A phenylalanine on a helix of the target, an acetyltransferase from the Rhizobium/Agrobacterium group, is the landmark of this binding site. The binder is an antibody Fv whose starting design gathers VH side chains around that ring, while VL meets a nearby proline and glutamates.

Target sequence: MFQAFDSRGGQPLGPEEFSMVQSLIRDYCRERMVDPSGGEAKEAARELLTWFQIGVTDQHRLRELLNSRN

Starting design: VH: QVQLVQSGAEVKKPGASVKVSCKASGYTFTDDLMNWMRQAPGQGLEWMGWILPFIALTKYADKFQGRVTFTLDTSISTAYMELSRLRSDDTAVYYCARINGGDNWALDYWGQGTLVTVSS VL: DVVMTQSPLSLPVTLGQPASISCRSSQSLLSRQGNTYLHWYLQKPGQSPQLLIYKVSNRFSGVPDRFSGSGSGTDFTLKISRVEAEDVGVYYCMQNLDLPITFGQGTKLEIK

Here is the predicted structure of the unmutated complex.
Amino acid sequence: MFQAFDSRGGQPLGPEEFSMVQSLIRDYCRERMVDPSGGEAKEAARELLTWFQIGVTDQHRLRELLNSRN
Amino acid sequence: QVQLVQSGAEVKKPGASVKVSCKASGYTFTDDLMNWMRQAPGQGLEWMGWILPFIALTKYADKFQGRVTFTLDTSISTAYMELSRLRSDDTAVYYCARINGGDNWALDYWGQGTLVTVSS
Amino acid sequence: DVVMTQSPLSLPVTLGQPASISCRSSQSLLSRQGNTYLHWYLQKPGQSPQLLIYKVSNRFSGVPDRFSGSGSGTDFTLKISRVEAEDVGVYYCMQNLDLPITFGQGTKLEIK
């Protein structure tokens, strides 16, 4: 089972931040034809949350980072 | 109409585990956060955590971290909450409820509740 | 954790009279995007909670217009303009700007 957010490792996301993350992952899965329930989607979500935690909060920048995977 | 239907009441002994189901209908199951709350007899509401069904992303309240697990079966639009190492103070009604993240961001529809009684 | 404090905890009301319930949060519930994540629920006797008001002042579908919400920052109020028998139950405020999601202690409204 995959845990995307560790209570000790980060701050909880607010509603707007969560909505942004969800939208980015949904777009990623649609554009790359990735199964949302699969390991790639979960790993992409984990990376996105990590970038957010280190201060990358701009949606366009997060999308660029997400799309540059591989 | 949006509807959340939970599994029936359970009686457990200390040290056991319980798994409560929540079957969703009337909306796209993968779009909205599924939340779990509990309410001890005569007490207020306590949030246990949520799962986003789209990618099975979970967040557990610190109090339950290590004892609770949220899972899904998306083929039947059902969420599960399993609480392990039960003790008498886990006696409560357990609720599922969704957060409508596209609109109100509130717990807008709730299951009917599942009474879990933990006694010797 | 954000502490939600309701007042009063017990609210006896005469049918047809107004009622007012206060909720105070230990920190602002205003997001950087300008939304305020404060919601009100009613739990009628023997039932699950039901949403009344979301984001301070928006009535949920099917909620009568005698219910209204107001407030900002850390201070919020739920008002019932004329209490009816069906309004009996426990009222909760709830915030979900910050995790964990937290509820007020509840205000038991009953007809005297």
């Amino acid at each position: 089972m995959f845990q995307a957010f560790d209570s000790r490792g980060g701050q909880p996301l607010g509603p707007e931040e969560f909505s942004m993350v969800q939208s980015l992952i949904r777009d990623y899965c649609r554009e790359r034809m990735v199964d949302p329930s699969g390991g790639e989607a979960k790993e992409a979500a984990r990376e996105l949350l990590t970038w957010f935690q280190i201060g990358v909060t701009d949606q366009h920048r997060l999308r660029e980072l997400l799309n540059s995977r591989n | 109409q949006v509807q959340l239907v939970q599994s029936g009441a359970e009686v457990k002994k200390p040290g056991a585990s319980v798994k409560v189901s929540c079957k969703a209908s009337g909306y796209t199951f993968t779009d909205d956060l599924m939340n779990w709350m509990r309410q001890a007899p005569g007490q207020g509401l306590e949030w246990m955590g949520w799962i986003l069904p789209f990618i099975a992303l979970t967040k557990y309240a610190d109090k339950f971290q290590g004892r609770v697990t949220f899972t899904l079966d998306t083929s039947i639009s059902t969420a599960y909450m399993e609480l392990s190492r039960l003790r008498s103070d886990d006696t409560a009604v357990y609720y599922c409820a969704r957060i409508n993240g596209g609109d109100n961001w509130a717990l807008d529809y709730w299951g009917q509740g599942t009474l879990v009684t933990v006694s010797s | 954790d954000v502490v939600m404090t309701q007042s009063p905890l017990s609210l006896p009301v005469t049918l047809g009279q107004p009622a007012s319930i206060s909720c105070r949060s230990s920190q602002s519930l205003l997001s950087r995007q300008g939304n305020t994540y404060l919601h009100w629920y009613l739990q009628k006797p023997g039932q699950s909670p039901q949403l009344l008001i979301y984001k301070v002042s928006n009535r949920f579908s099917g909620v009568p217009d005698r219910f209204s919400g107001s407030g900002s920052g850390t201070d919020f109020t739920l008002k019932i303009s004329r209490v009816e028998a069906e309004d009996v139950g426990v009222y909760y405020c709830m915030q979900n700007l910050d995790l964990p999601i937290t509820f007020g202690q509840g205000t038991k409204l009953e007809i005297k």

Every structure and outcome here is a computer prediction, and none is a laboratory measurement. Numbering runs sequentially along each chain and follows no antibody scheme. Binder residues carry the label VH or VL, and unlabelled residues, such as the landmark Phe18, belong to the target. Each variant is built on the best design so far, called the incumbent, and compared with it.

## Variant 1: VH position 54

Problem: VH Phe54, in CDR-H2, rests against Ile25, Arg26, Cys29 and Pro36 of the target. Does VH Phe54Tyr cost anything in binding?

Solution: No, predicted binding holds, and the starting design remains the incumbent. The tyrosine keeps these contacts except Cys29, and VH Asp62 gains a salt bridge with Arg8. In this setting the added hydroxyl seems to be tolerated without bringing a net benefit.

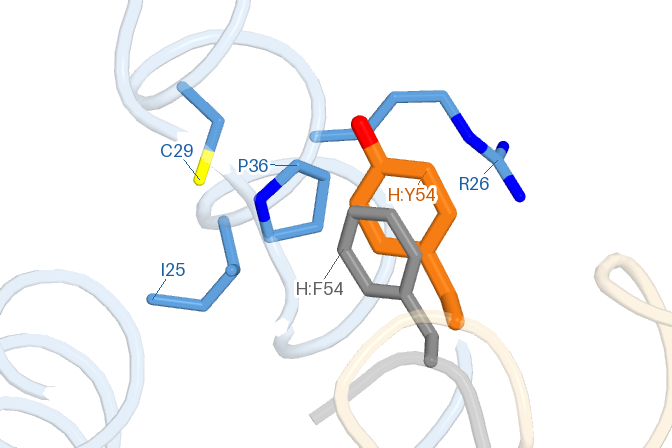
VH Phe54Tyr is shown with the old side chain in gray, the new one in orange, and target residues Ile25, Arg26, Cys29 and Pro36 in blue. The close-ups each come from a single predicted structure, whose polar contacts are dashed; the text follows the consensus of the predictions, so the two can differ.

## Variant 2: VH position 101

Problem: VH Gly101, in CDR-H3, only grazes Ser19. Is VH Gly101Thr an upgrade or a downgrade for binding?

Solution: It is a predicted upgrade and becomes the incumbent. The threonine packs against Phe18, the binder shifts on the target, and VH Trp105 loses its hydrogen bond to Ser19. A small branched side chain probably fills space beside the ring that glycine leaves empty, and it may also stiffen the loop.

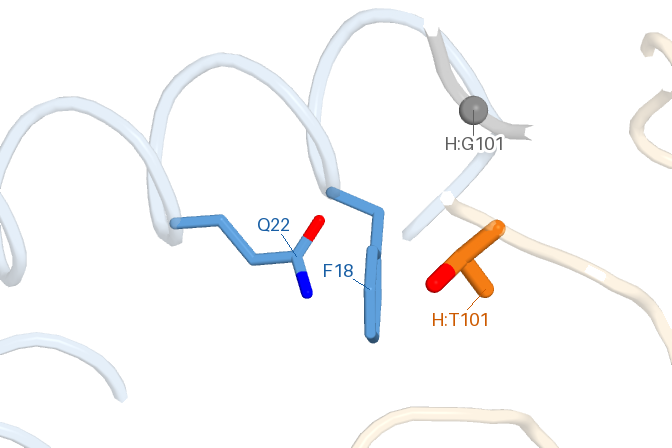
VH Gly101Thr is shown with target residues Phe18 and Gln22.

## Variant 3: VH position 54

Problem: In the shifted complex, VH Phe54 makes only glancing contact with Pro36, Ala41 and Lys42. How should VH Phe54Tyr rank against this incumbent?

Solution: It ranks higher in predicted binding and is carried forward. The tyrosine lies against Ile25, Arg26 and Pro36. The same mutation is neutral in variant 1, where phenylalanine already has those partners, so the gain here may come from recovering lost packing.

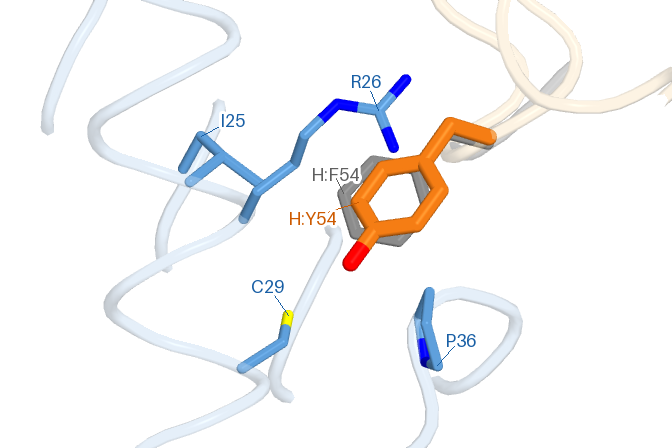
VH Phe54Tyr is shown near target Ile25, Arg26, Cys29 and Pro36, with the old binder laid onto the new pose.

## Variant 4: VL position 37

Problem: VL Tyr37, in CDR-L1, packs against Pro15 and Glu16 and hydrogen-bonds to the latter. If VL Tyr37Ile were made, would it lose grip on the target?

Solution: Yes, its grip is expected to loosen greatly, so the incumbent stays. Isoleucine retains only the Pro15 contact. Elsewhere, VL Asn35 packs against Glu16 and VH Thr101 gains a backbone hydrogen bond to Ser19. These gains apparently cannot replace a ring and hydroxyl that reach the glutamate, which a short, nonpolar side chain fails to do.

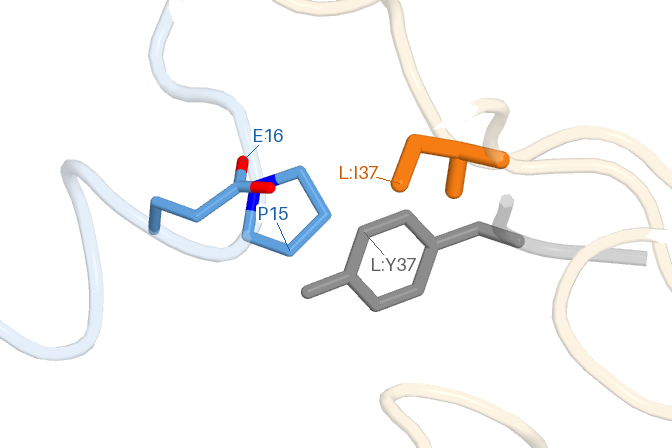
VL Tyr37Ile is shown with target residues Pro15 and Glu16.

## Variant 5: VL position 31

Problem: VL Ser31, also in CDR-L1, forms its own hydrogen bond with Glu16. Would VL Ser31His disrupt binding?

Solution: Yes, predicted binding is severely disrupted, and the mutation is dropped. The binder cannot be placed reliably on the target, so its new contacts are unknown. One possibility is that an imidazole ring is too bulky for a spot where a small hydroxyl meets the carboxylate.

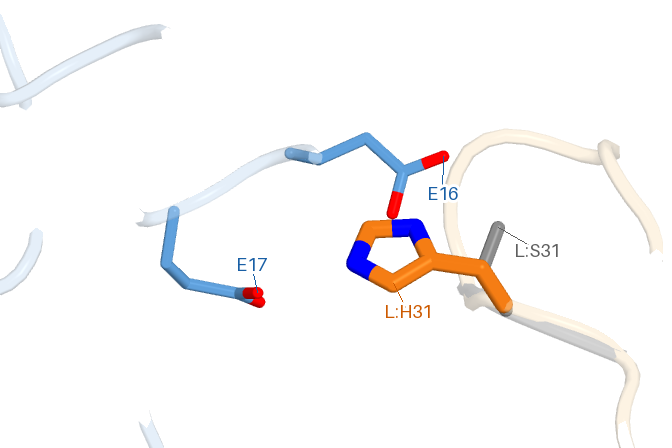
VL Ser31His is shown near target Glu16 and Glu17, with the variant laid onto the earlier design's pose.

## Variant 6: VL position 33

Problem: VL Gln33, in the same loop, leans on Glu16. In which direction does VL Gln33His push binding?

Solution: Upward, according to the prediction, and this variant takes over. Histidine keeps the Glu16 packing and adds a hydrogen bond to Glu17. VH Tyr54 also reaches Cys29 and VH Thr101 makes a backbone hydrogen bond to Ser19, while VH Leu57 leaves Leu49. A polar ring plausibly suits this acidic patch, although the adjustments in VH may contribute.

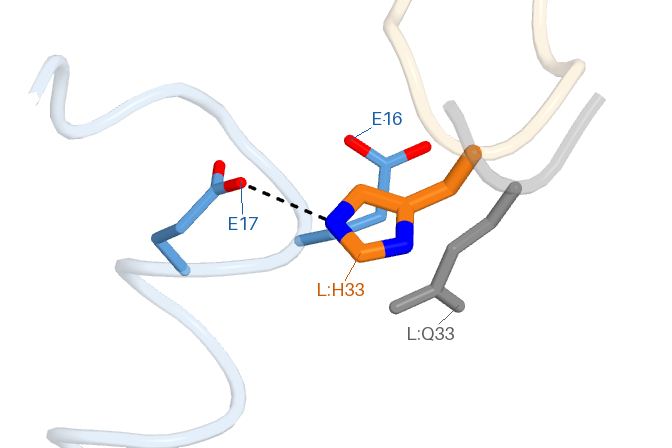
VL Gln33His is shown with target residues Glu16 and Glu17.

## Variant 7: VH position 55

Problem: VH Ile55, in CDR-H2, sits against Ile25 and Pro36. Does VH Ile55Val cost anything in binding?

Solution: There is no appreciable predicted cost or gain, and the incumbent keeps isoleucine. Valine, one carbon smaller, merely brushes Ile25, Pro36, Ala41 and Lys42. Packing also lapses between VH Leu57 and Ala4 and between VH Thr101 and Phe18. The thinner contacts do not explain the level outcome.

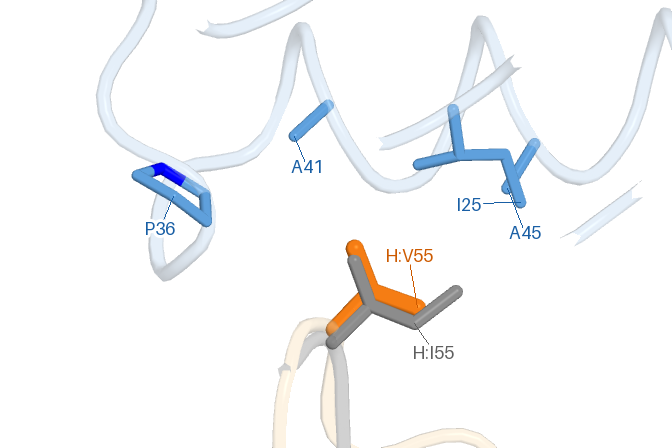
VH Ile55Val is shown with target residues Ile25, Pro36, Ala41 and Ala45.

## Variant 8: VL position 37

Problem: VL Tyr37 still covers Pro15 and Glu16 and hydrogen-bonds to the glutamate. Is VL Tyr37Lys an upgrade or a downgrade?

Solution: It is a large predicted downgrade and is set aside. Lysine packs against Glu16 and forms a salt bridge with it, but gives up Pro15. VH Trp50 picks up Gly14 and Pro15, and VH Thr30 gains a backbone hydrogen bond to Gln22. Meanwhile VH Leu33 loses Phe18, VH Tyr54 loses Cys29 and VH Leu57 loses Ala4.

Isoleucine at this position keeps only the proline and lysine only the glutamate, which suggests that tyrosine's value lies in engaging both.

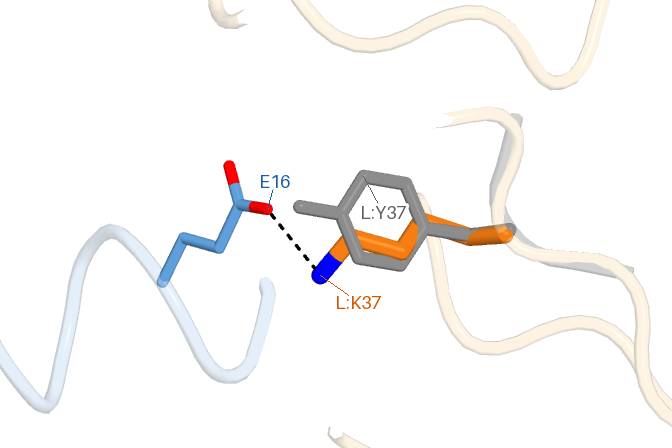
VL Tyr37Lys is shown beside target Glu16, with the old binder laid onto the new pose.

## Variant 9: VH position 54

Problem: VH Tyr54 now contacts Ile25, Arg26, Cys29 and Pro36. How should VH Tyr54Phe rank against the incumbent?

Solution: It falls far below in computed binding, so tyrosine stays. Phenylalanine keeps Ile25, Arg26 and Pro36 but not Cys29, and VH Leu57 parts from Ala4. These small changes do not account for so large a drop. Together with variants 1 and 3, the result suggests a preference for tyrosine that emerges once VH Thr101 is present.

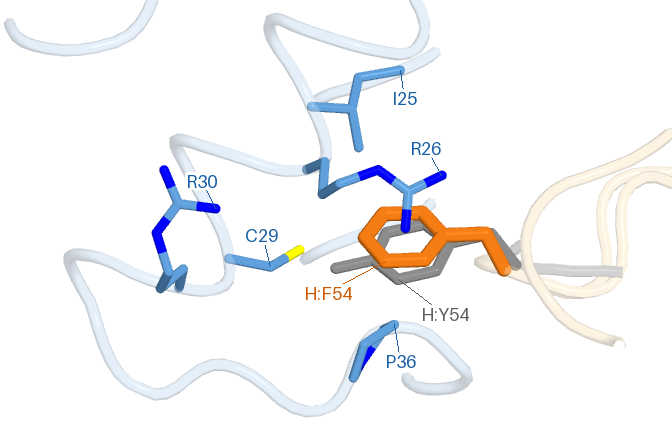
VH Tyr54Phe is shown with target residues Ile25, Arg26, Cys29, Arg30 and Pro36.

## Variant 10: VL position 31

Problem: VL Ser31 hydrogen-bonds to Glu16 in the incumbent. If VL Ser31Asn were made, would it lose grip?

Solution: Yes, the modelled grip loosens sharply, and serine is retained. No trustworthy arrangement of the complex emerges. Asparagine and histidine can both donate hydrogen bonds, yet neither substitutes for serine, so its small size or exact geometry probably matters.

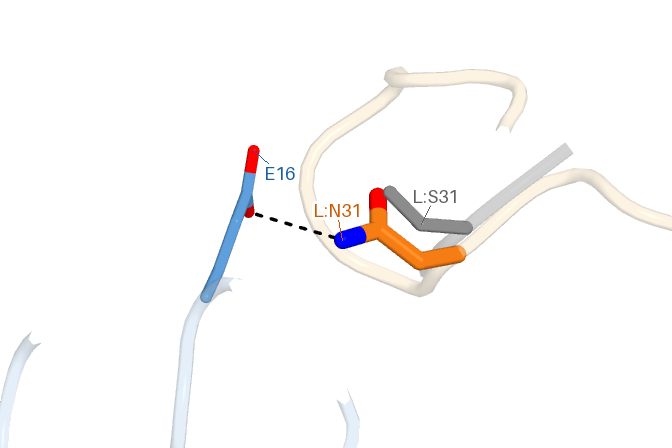
VL Ser31Asn is shown with target residue Glu16.

## Variant 11: VH position 31 and VL position 37

Problem: VH Asp31, in CDR-H1, makes a backbone hydrogen bond to Gln22 and a salt bridge with Arg26. VL Tyr37 packs against Pro15 and Glu16 and hydrogen-bonds to Glu16. Would VH Asp31Asn/VL Tyr37Lys disrupt binding?

Solution: Yes, heavy disruption is predicted, and neither mutation is kept. The modelled complex is too uncertain for contacts to be read. VL Tyr37Lys is very damaging alone and could be sufficient, so this pair says little about VH Asp31Asn.

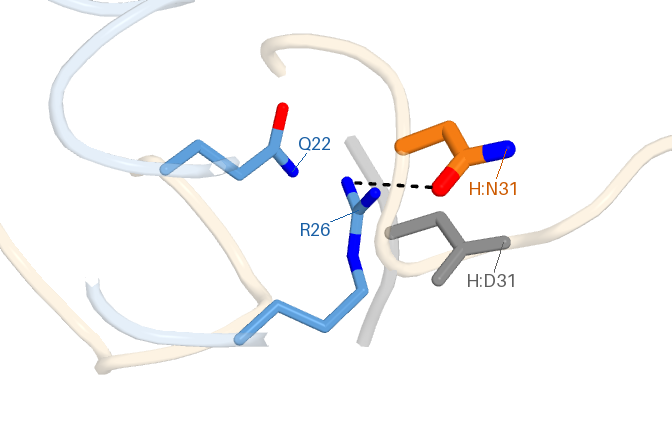
The VH Asp31Asn mutation of this pair is shown with target residues Gln22 and Arg26.

## Variant 12: VH position 31

Problem: VH Asp31 holds Gln22 through its backbone and Arg26 through its charge. In which direction does VH Asp31Asn alone push binding?

Solution: Predicted binding moves downward, leaving the incumbent in place. The backbone bond to Gln22 survives, but the salt bridge disappears. VH Tyr54 also loses Cys29, and VH Thr101 its backbone bond to Ser19. Since asparagine closely matches aspartate in shape, the missing negative charge is the likely cause.

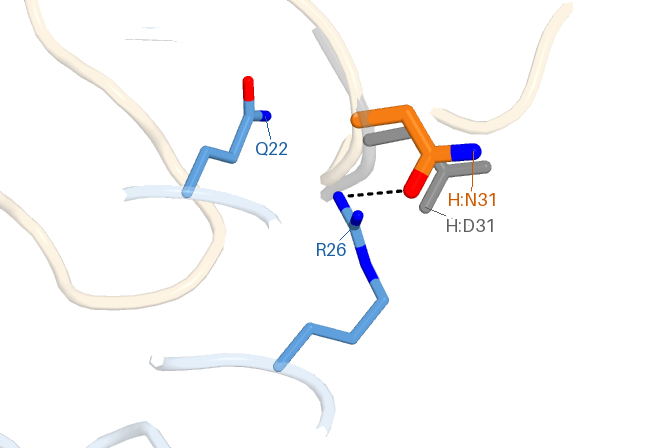
VH Asp31Asn is shown with target residues Gln22 and Arg26.

## Variant 13: VH position 52

Problem: VH Leu52, in CDR-H2, nestles against Phe18 and Gln22. Does VH Leu52Tyr cost anything in binding?

Solution: No, it gains predicted binding and becomes the incumbent. Tyrosine stays against Phe18 and hydrogen-bonds to Gln22, and the binder settles into a different pose. VH Tyr54 leaves Arg26 and Cys29, hydrogen-bonds to the Pro36 backbone, and joins VH Ile55 in packing against Lys42. The salt bridge between VH Asp31 and Arg26 is lost.

A ring tipped with a hydroxyl seems well matched to neighbouring aromatic and amide partners, though some of the benefit may come from the wider rearrangement.

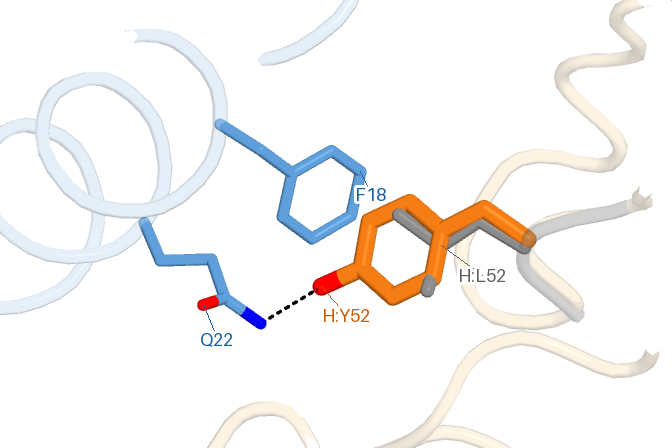
VH Leu52Tyr is shown near target Phe18 and Gln22, with the old binder laid onto the new pose.

## Variant 14: VL positions 33 and 99

Problem: VL His33 now packs against Glu16 and hydrogen-bonds to it, while VL Leu99, in CDR-L3, scarcely reaches Leu13. Is VL His33Gln/VL Leu99Trp an upgrade or a downgrade?

Solution: The pair is a computed upgrade, and both mutations are carried forward. Glutamine keeps the Glu16 packing without the hydrogen bond, and tryptophan hydrogen-bonds to the Leu13 backbone. The indole offers reach and a donor group that leucine's side chain lacks, but neither mutation is tested alone on this incumbent, so the credit cannot be assigned.

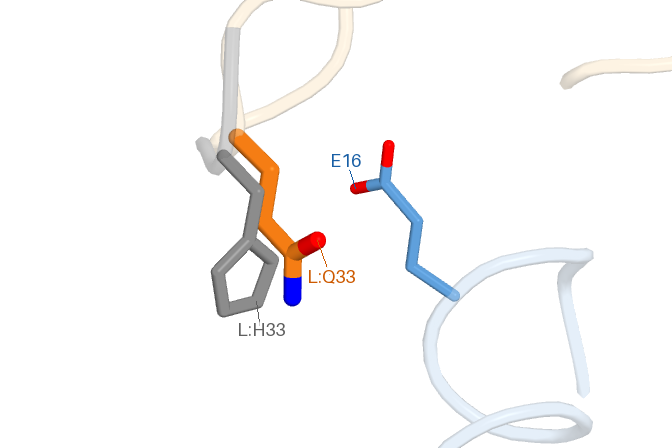
The VL His33Gln mutation of this pair is shown with target residue Glu16.

## Variant 15: VH position 52 and VL position 97

Problem: VH Tyr52 touches Phe18 and hydrogen-bonds to Gln22, while VL Leu97, in CDR-L3, skims Gly14 and Pro15. How should VH Tyr52Phe/VL Leu97Ile rank against the incumbent?

Solution: It ranks lower in predicted binding and is not adopted. Phenylalanine keeps Phe18 but loses the bond to Gln22, and isoleucine remains just as peripheral as leucine. The missing hydroxyl is a plausible cause, consistent with variant 13, although an effect of the VL mutation cannot be excluded.

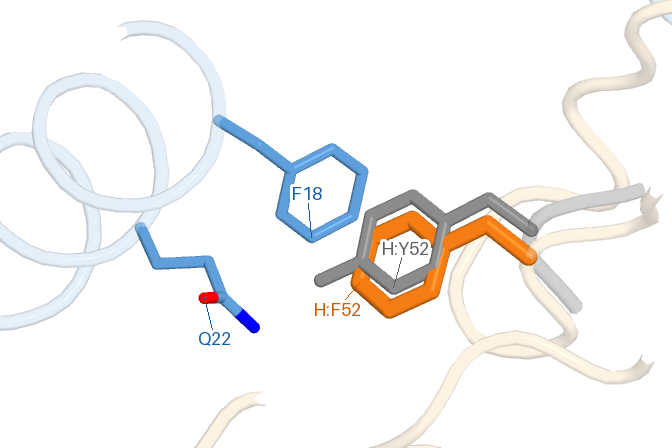
The VH Tyr52Phe mutation of this pair is shown with target residues Phe18 and Gln22.

## The resulting design

The best design overall is variant 14, which ranks far above the start in predicted binding and has a confidently modelled interface. It carries VH Leu52Tyr/VH Phe54Tyr/VH Gly101Thr/VL Leu99Trp, with VL position 33 back at its original glutamine.

Final design: VH: QVQLVQSGAEVKKPGASVKVSCKASGYTFTDDLMNWMRQAPGQGLEWMGWIYPYIALTKYADKFQGRVTFTLDTSISTAYMELSRLRSDDTAVYYCARINTGDNWALDYWGQGTLVTVSS VL: DVVMTQSPLSLPVTLGQPASISCRSSQSLLSRQGNTYLHWYLQKPGQSPQLLIYKVSNRFSGVPDRFSGSGSGTDFTLKISRVEAEDVGVYYCMQNLDWPITFGQGTKLEIK

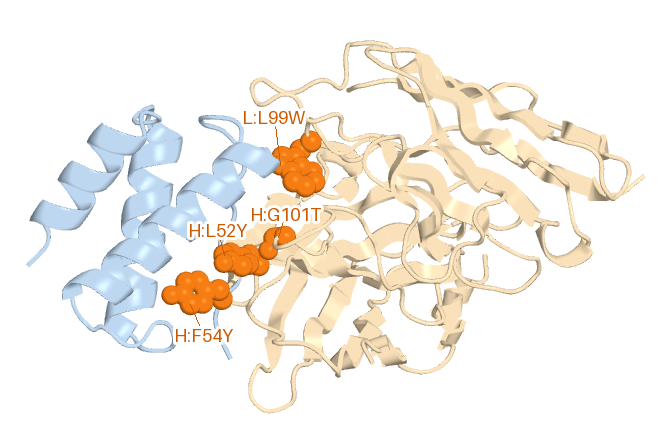
The whole final complex is shown with the target in pale blue, the binder in pale orange, and side chains that differ from the start as orange spheres.

## What this target wants

Around Phe18 and Gln22, the predictions favor side chains that combine packing with a hydroxyl. VH Tyr52 and VH Thr101 each touch the ring and hydrogen-bond to the glutamine in the final model, while VH Leu33 and VH Trp105 add hydrophobic cover. Near Pro36 and Lys42, the favored design has tyrosine at VH 54 and a branched aliphatic residue at VH 55.

At Pro15 and Glu16, the predictions favor serine at VL 31 and tyrosine at VL 37, neutral donors that join VL Asn35 around the carboxylate. VL 33 accommodates glutamine or histidine depending on context, and tryptophan at VL 99 is supported only as part of a pair. The final model also pairs the backbone of VH Ala56 and VH Thr58 with the target loop spanning Phe5 to Ser7, though no variant tests those positions.

The predictions argue against enlarging VL Ser31, against replacing VL Tyr37 with a side chain that offers only nonpolar packing or a positive charge, and against removing the hydroxyl from VH Tyr54 or, less certainly, VH Tyr52. They also disfavor neutralizing VH Asp31 while it pairs with Arg26, although that salt bridge is absent from the final pose.